A binder for this site must cover a greasy patch that is bordered by charges of both signs. On the target, a DUF4351 domain-containing protein from Cyanophyceae, helices present leucine, isoleucine, alanine and glycine between a group of arginines and several acidic residues. The problem is to shield that patch from water while placing suitable partners along its edges.

Target sequence: MRESVIYQDIRESGKAQGREEGRREEAVSLILRLLNRRLGEISSTLSQQIQELSLEQLETLGEALLDFTSLTDLTTWLSEIET

Starting binder, a 74-residue minibinder: SPSAAAARARRRRIRALFRQLIDLQDDDGGDDASPRIIDRALDALETFARQAPRSGSPAAFEREFESFKRLLSQ

Predicted starting complex, target first:
Amino acid sequence: MRESVIYQDIRESGKAQGREEGRREEAVSLILRLLNRRLGEISSTLSQQIQELSLEQLETLGEALLDFTSLTDLTTWLSEIET
Amino acid sequence: SPSAAAARARRRRIRALFRQLIDLQDDDGGDDASPRIIDRALDALETFARQAPRSGSPAAFEREFESFKRLLSQ
């Protein structure tokens, strides 16, 4: 069944680079929505730190944040990633 | 132990669901995913995260996961 994977790759190769950037921005948006729902409003400093994460890091945060109970959990997580 | 295996499965599924949400927010099919669809998907994701390890049931886990995928497909 390689033909359907190949056609999806062709359609997405030209848009994939623009979508890669857009996917990272969408991941930031989702993370901030989830954090606001769970922890309340996030400071601009924390928001900027989140916006600087790679897509892979954002996906990891998306999994981890569902277990956060406080903003301290977020700041601790971010400090371990940044340093 | 079944509890540890359930936790690993939960983590893998949450990450997979989060990736699907990212992709569907950039969806080509319906101009933009509406804010209501995204909020419902986030509700389902959080419900799934809360319930799956507590139930320990593979059938309940699969049912919540399929419900979530259906929300993402709409």

All structures and outcomes here come from computational models, and none has been measured.

In the starting design, the binder's first helix places Phe18 among target Leu30, Ile31, Leu34, Glu59 and Gly62, and Ile14 against target Glu63 and Leu66. Binder Arg10, Arg11, Arg15 and Arg19 face the target's acidic edge, which comprises Glu59, Glu63 and Asp67. The second helix brings Leu42, Leu45 and Ala49 to the patch, and Asp39, Asp43 and Glu46 to the target's basic edge. Each candidate is made from the working design, the best so far, and is compared with it. Edits always refer to binder residues.

For Q25D+P35Y+E46D+A49F, predicted affinity shows no real departure from the working design. Asp25 loses the glutamine's hydrogen bond to target Glu26 and puts a like charge beside it, while Tyr35 rests against target Arg33. The shorter Asp46 gives up target Leu34 and switches its salt bridge from Arg37 to Arg38, and Phe49 touches target Leu66 as the alanine does. Gains and losses may cancel, and the edits are not kept.

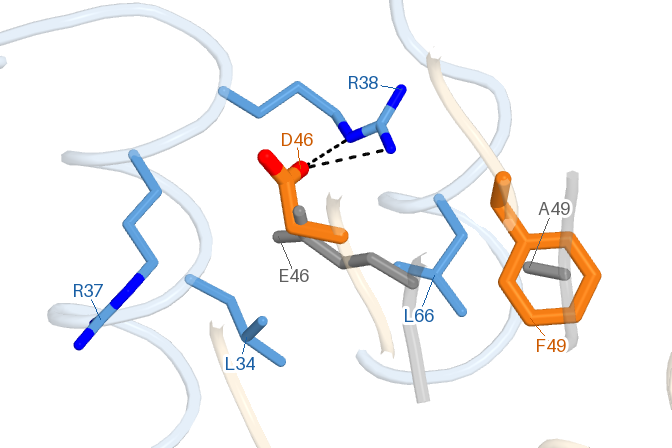
E46D and A49F are shown near target Leu34, Arg37, Arg38 and Leu66, with old side chains in gray, new ones in orange and target residues in blue. Here and below, any dashes link polar atoms that lie close in one sampled model; the description keeps to bonds found in a majority of the models.

In the R11K+R15Q+Q25R+L45V candidate, the modelled interaction is greatly weakened, and no reliable binding arrangement emerges. The edits alter both arginines that pair with target Glu63, replace the hydrogen-bond partner of target Glu26 and shorten the leucine that reaches target Leu66. Lost charge at position 15 is a plausible cause, but it cannot be separated from the other changes.

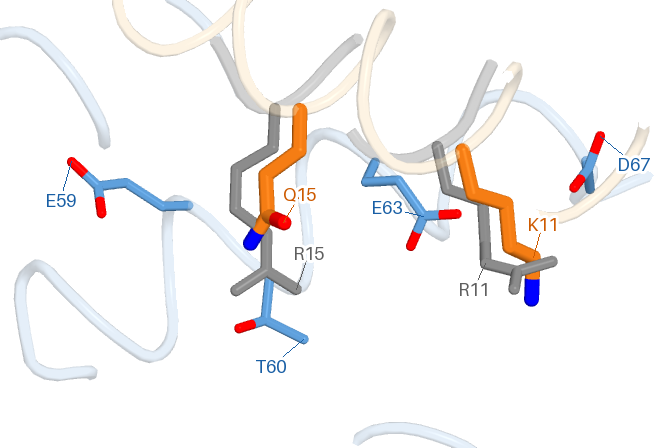
R15Q and R11K are shown with target Glu59, Thr60, Glu63 and Asp67.

The F18Y+R19I+I38G+L45Q candidate is predicted to bind far less tightly than the working design, and the model cannot place it with confidence. Tyr18 adds a hydroxyl to a ring in largely nonpolar surroundings, and Ile19 cannot form the salt bridge to target Glu59. Gly38 removes the side chain lying against target Arg33, while Gln45 offers a polar amide to target Leu66. Any of these could contribute.

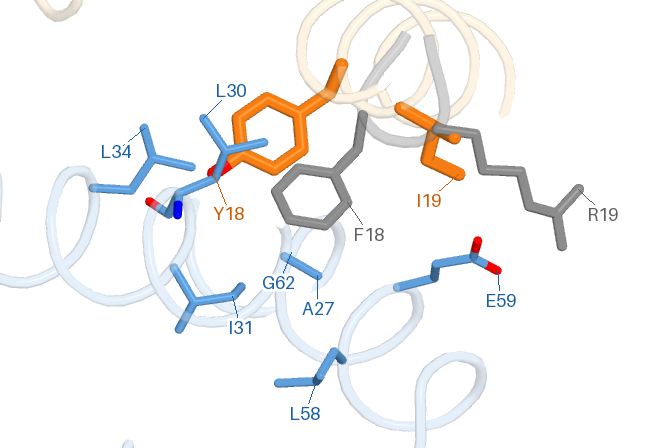
F18Y and R19I are overlaid on the earlier design's pose, with target Leu30, Ile31, Leu34, Glu59 and Gly62 among the residues drawn.

I14D, compared with the working design, produces much looser predicted binding, with no dependable docked structure. Ile14 lies against target Glu63 and Leu66. An aspartate there probably both removes nonpolar cover from the leucine and forces a negative charge close to the glutamate.

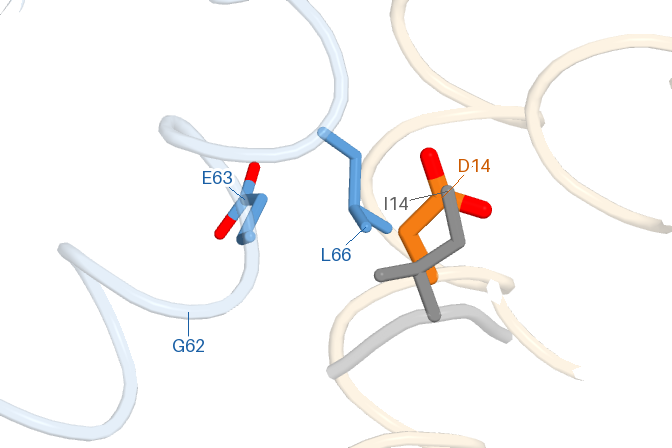
I14D is shown beside target Gly62, Glu63 and Leu66.

Taken on its own, R15K appears roughly neutral for predicted binding. Lys15 retains the arginine's contact with target Glu59 and its hydrogen bond to Thr60, and it lies against Glu63 without the former salt bridge. A long, positive side chain seems sufficient here even without that particular pairing. The working design keeps Arg15.

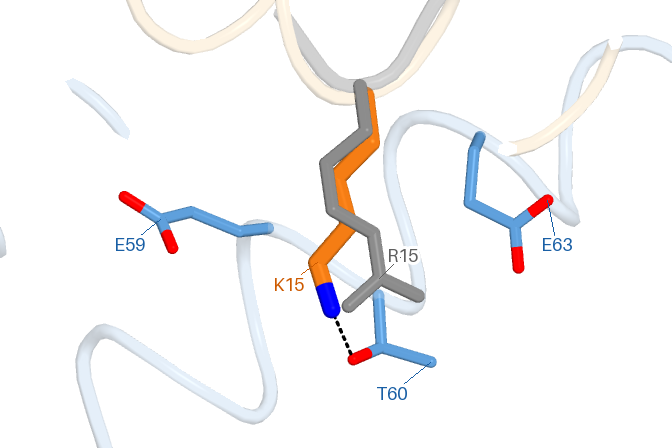
R15K is shown with target Glu59, Thr60 and Glu63.

For I22P, the computed verdict is much worse binding, and the complex is left unresolved. Ile22 sits in the first helix and contacts target Arg23 and Ala27. Proline lacks the backbone amide hydrogen that a helix needs, so it may distort the segment that also carries binder Phe18 and Arg19.

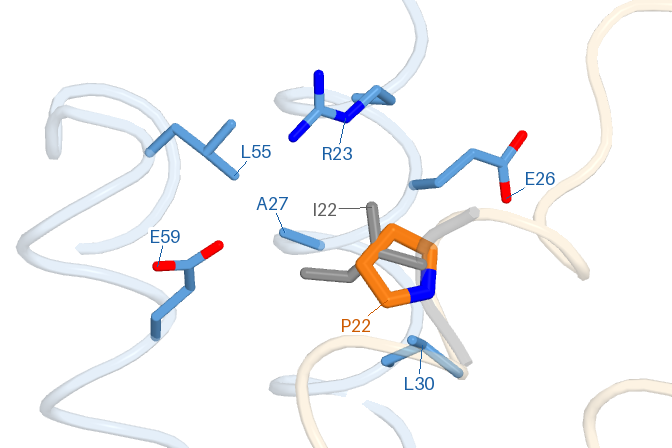
I22P is overlaid on the earlier design's pose, near target Arg23, Glu26, Ala27 and Leu30.

With L21F, predicted affinity declines steeply from the working design, and no trustworthy placement is found. Leu21, in the first helix, only grazes target Leu30, so the loss of that contact hardly explains the result. The larger ring may crowd the interface or the binder's own core.

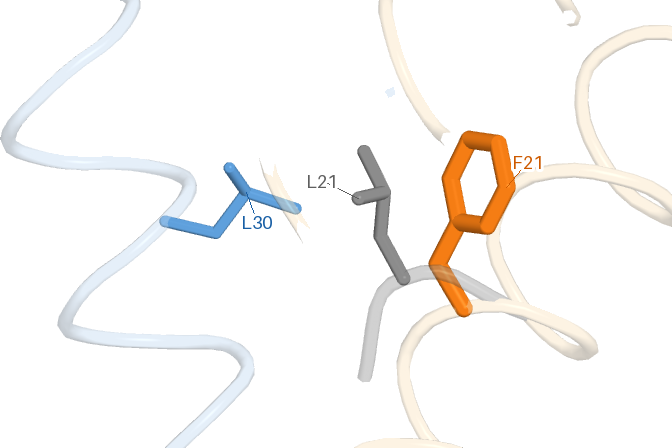
L21F is shown next to target Leu30.

In the R15E candidate, the modelled interaction is severely weakened, and the binder's position becomes uncertain. The edit reverses the charge of a residue that touches target Glu59 and forms a salt bridge with Glu63. Since lysine is tolerated at this position, repulsion from the two target glutamates is the likely explanation.

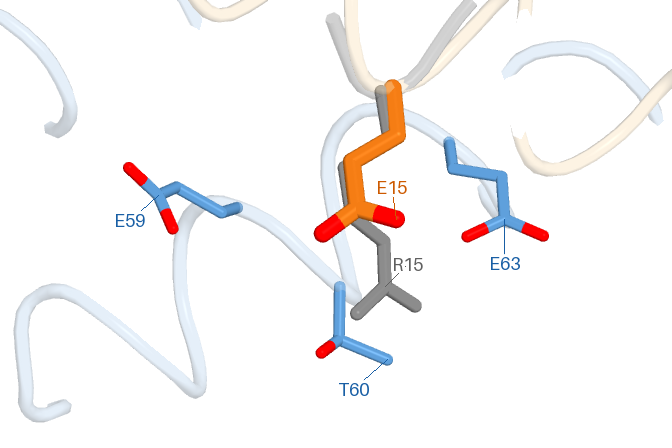
R15E is shown with target Glu59, Thr60 and Glu63.

The Q25A candidate is predicted to bind more tightly than the working design and takes its place. Gln25 touches target Glu26 and Leu30 and hydrogen-bonds to the glutamate, whereas Ala25 keeps only a simple contact with Glu26. Elsewhere, binder Glu46 gains a salt bridge to target Arg38. The hydrogen bond thus seems dispensable, and the benefit may come from a small adjustment in how the binder sits.

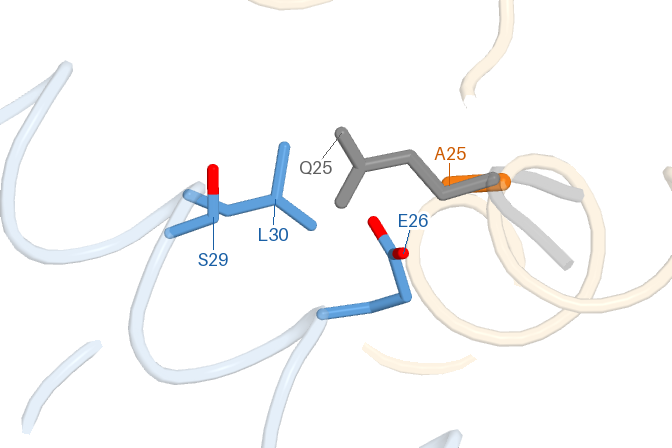
Q25A is shown with target Glu26, Ser29 and Leu30.

A9L+I22V+P35E+D43T, set against the working design, produces tighter predicted binding, and all four edits are carried forward. Glu35 forms a salt bridge with target Arg33, which the proline only brushes. Val22 preserves the isoleucine's contacts with target Arg23, Ala27 and Leu30, and Thr43 replaces a salt bridge to target Arg37 with a hydrogen bond. Position 9 stays off the interface, while binder Phe18 now also reaches target Ala27. The new charge pair is an attractive explanation, but no candidate isolates it.

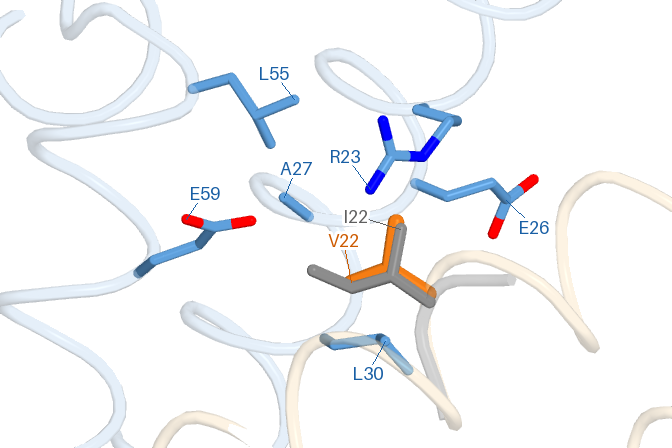
I22V is shown with nearby target residues, including Arg23, Glu26, Ala27 and Leu30.

Taken as a set, I14L+R15Q+R19I+L45A appears to disfavor binding strongly in the model, which yields no credible complex. Gln15 and Ile19 remove the positive charges paired with target Glu63 and Glu59. Leu14 reshapes one contact with target Leu66, and Ala45 shortens another. Both the acidic edge and the patch probably lose complementarity, in unknown proportions.

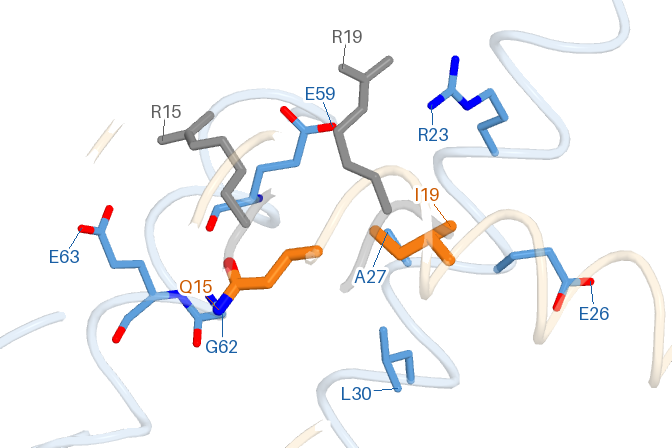
R15Q and R19I are shown with target residues including Glu59, Gly62 and Glu63.

The computed verdict on F68V is likely better binding, and the edit joins the working design. Position 68 lies in the third helix and has no persistent target contact with either side chain. Binder Asp26 gains a contact with target Glu26, and binder Leu42 loses one with target Leu30. These shifts do not explain the gain, which may arise indirectly from how the binder's helices fit together.

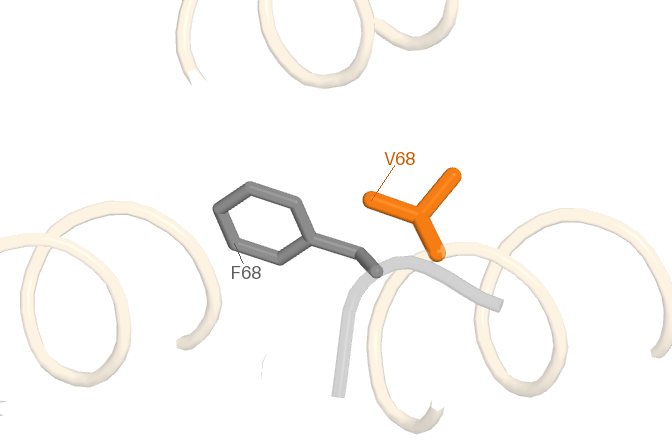
F68V is shown with no target residue close enough to be drawn.

For A25N, predicted affinity stays about level with the working design. Ala25 by now touches both target Glu26 and Leu30. Asn25 retains the leucine contact and hydrogen-bonds to the side chain and backbone of Glu26. These bonds bring no evident benefit, perhaps because they only replace bonds to water, and the alanine remains.

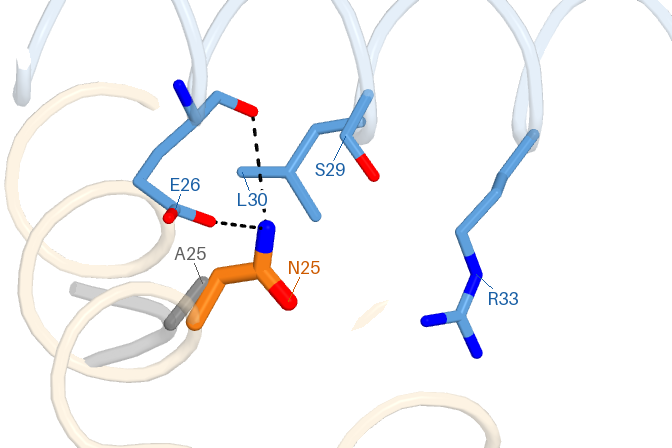
A25N is shown with target Glu26, Ser29, Leu30 and Arg33.

In the L9A+D32E+P53R+S57D candidate, the modelled interaction is greatly weakened. None of the replaced residues contacts the target steadily, and of the new ones only Arg53 does, through a salt bridge to target Asp67. Binder Arg11 regains a salt bridge to target Glu63, but binder Arg15 loses its hydrogen bond to target Thr60 and Ala25 leaves target Leu30. The contacts do not account for so large a drop, and the added salt bridges do not prevent it.

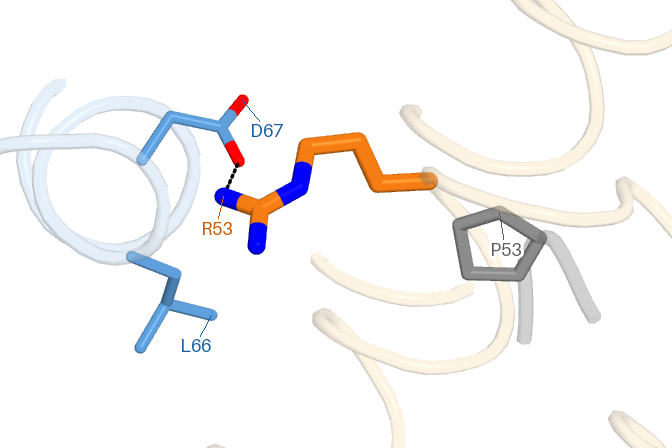
P53R is shown near target Leu66 and Asp67.

The R15E+F18Y+D39E+E46R candidate is expected to bind far less tightly than the working design, and it finds no convincing orientation. It repeats the reversal at position 15, which is very damaging alone in an earlier candidate. Arg46 introduces a second reversal, facing target Arg37 and Arg38. Any effect of the hydroxyl on Tyr18, or of lengthening the acid that pairs with target Arg33 and Arg37, is masked.

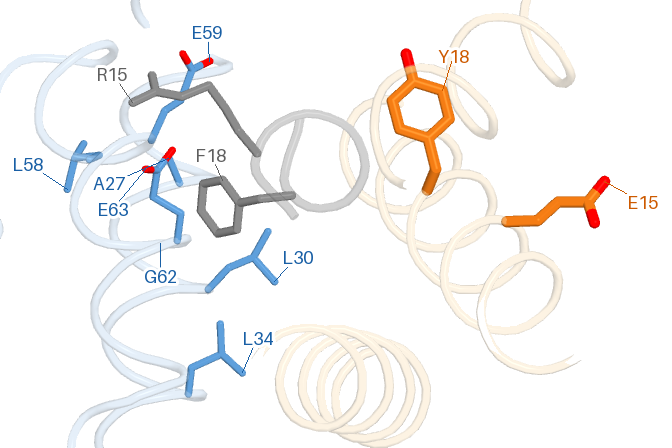
F18Y and R15E are overlaid on the earlier design's pose, with target residues including Leu30, Leu34, Glu59 and Glu63.

D28A+Q51N+P53A, relative to the working design, produces tighter predicted binding, and the three edits are adopted. Position 28 is in a loop and the others are in the second helix, and none holds a steady target contact before or after. The only contact change is that binder Ile38 leaves target Arg33. An effect on the binder's own conformation is possible, but the contacts offer no explanation.

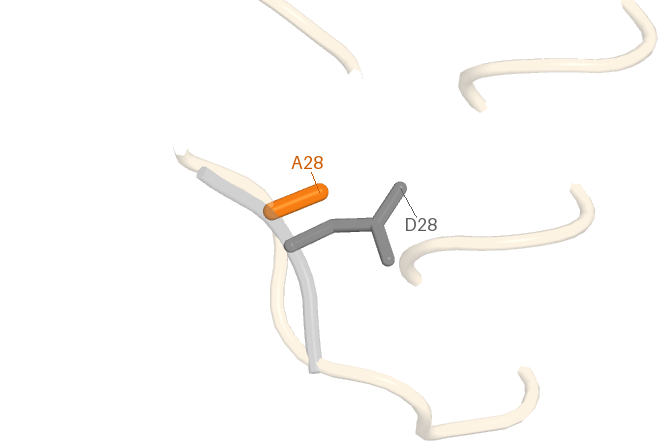
D28A is shown with no target residue within drawing range.

Taken together, I14V+V22G+E46Y appears strongly unfavorable for predicted binding, with no well-defined complex. Val14 offers less surface to target Glu63 and Leu66. Gly22 removes the side chain touching target Arg23, Ala27 and Leu30 and may loosen the helix, while Tyr46 forfeits the salt bridges to target Arg37 and Arg38. The blame cannot be assigned to any one edit.

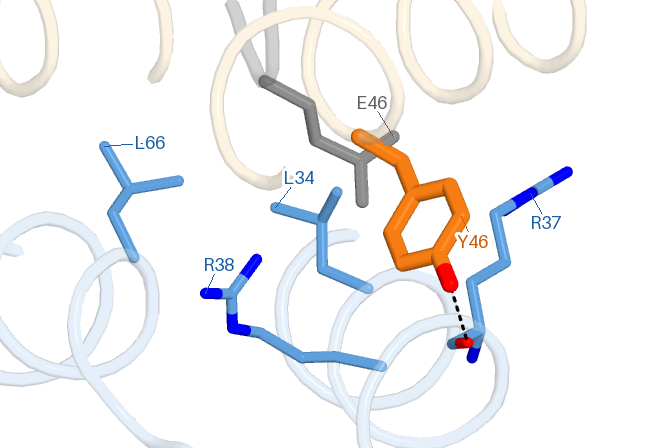
E46Y is shown with target Leu34, Arg37, Arg38 and Leu66.

For L21I+D23E+D26P+E46L, the computed verdict is much worse binding. Ile21 still touches target Leu30, Glu23 gains a salt bridge to target Arg23, and Pro26 removes a like charge from beside target Glu26. Leu46 contacts target Leu34 and Leu66 but abandons Arg37 and Arg38. Binder Ala25 also loses target Leu30, and binder Leu42 loses target Arg37. The missing salt bridges, or a proline in the first helix, may outweigh the local gains.

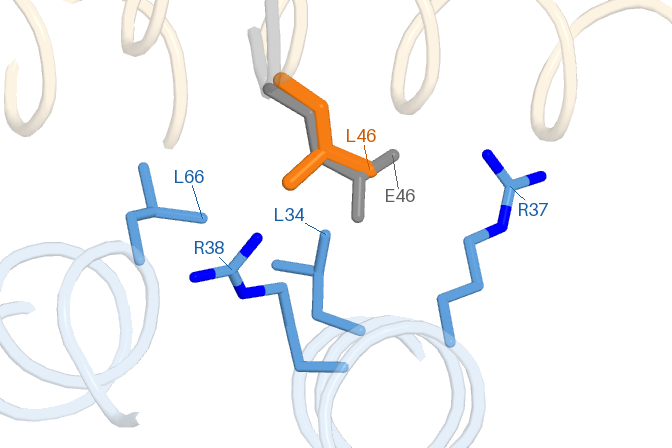
E46L is shown with target Leu34, Arg37, Arg38 and Leu66.

The best design overall therefore carries A9L+I22V+Q25A+D28A+P35E+D43T+Q51N+P53A+F68V. It is predicted to bind far better than the starting design, and its interface is modelled with confidence.

Final sequence: SPSAAAARLRRRRIRALFRQLVDLADDAGGDDASERIIDRALTALETFARNAARSGSPAAFEREFESVKRLLSQ

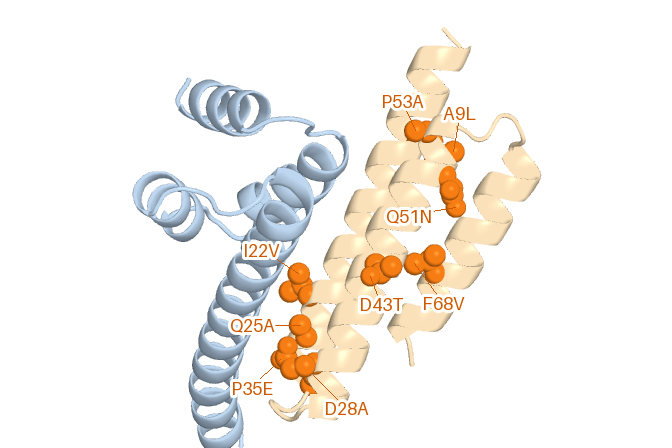
The whole final complex is shown with the target in pale blue, the binder in pale orange and side chains that differ from the start as orange spheres.

For this target, the predictions favor a nonpolar center on intact helices. Binder Phe18 covers target Ala27, Leu30, Ile31, Leu34 and Gly62, while Ile14, Leu45 and Ala49 meet target Leu66 and Leu42 meets target Leu34. Binder position 21 suits leucine, position 22 accepts isoleucine or valine, and alanine is enough at 25. The case for Phe18 and Leu45 rests on their contacts and on combined edits, since neither is changed alone.

Around that center, the predictions favor opposite charges at each edge. Binder position 15 calls for arginine or lysine toward target Glu59 and Glu63, accompanied by Arg19 toward Glu59 and Arg10 toward Asp67. Binder Glu35, Asp39 and Glu46, together with the hydrogen-bonding Thr43, complement target Arg33, Arg37 and Arg38, although their individual contributions are not isolated.

The clearest things to avoid, according to the predictions, are an acid at binder position 14 or 15, phenylalanine at 21 and proline at 22. Removing the acid at 46 is also suspect, on evidence from combined edits only. An extra hydrogen bond or salt bridge does not guarantee a predicted gain, and positions away from the interface, such as 68, can matter without touching the target.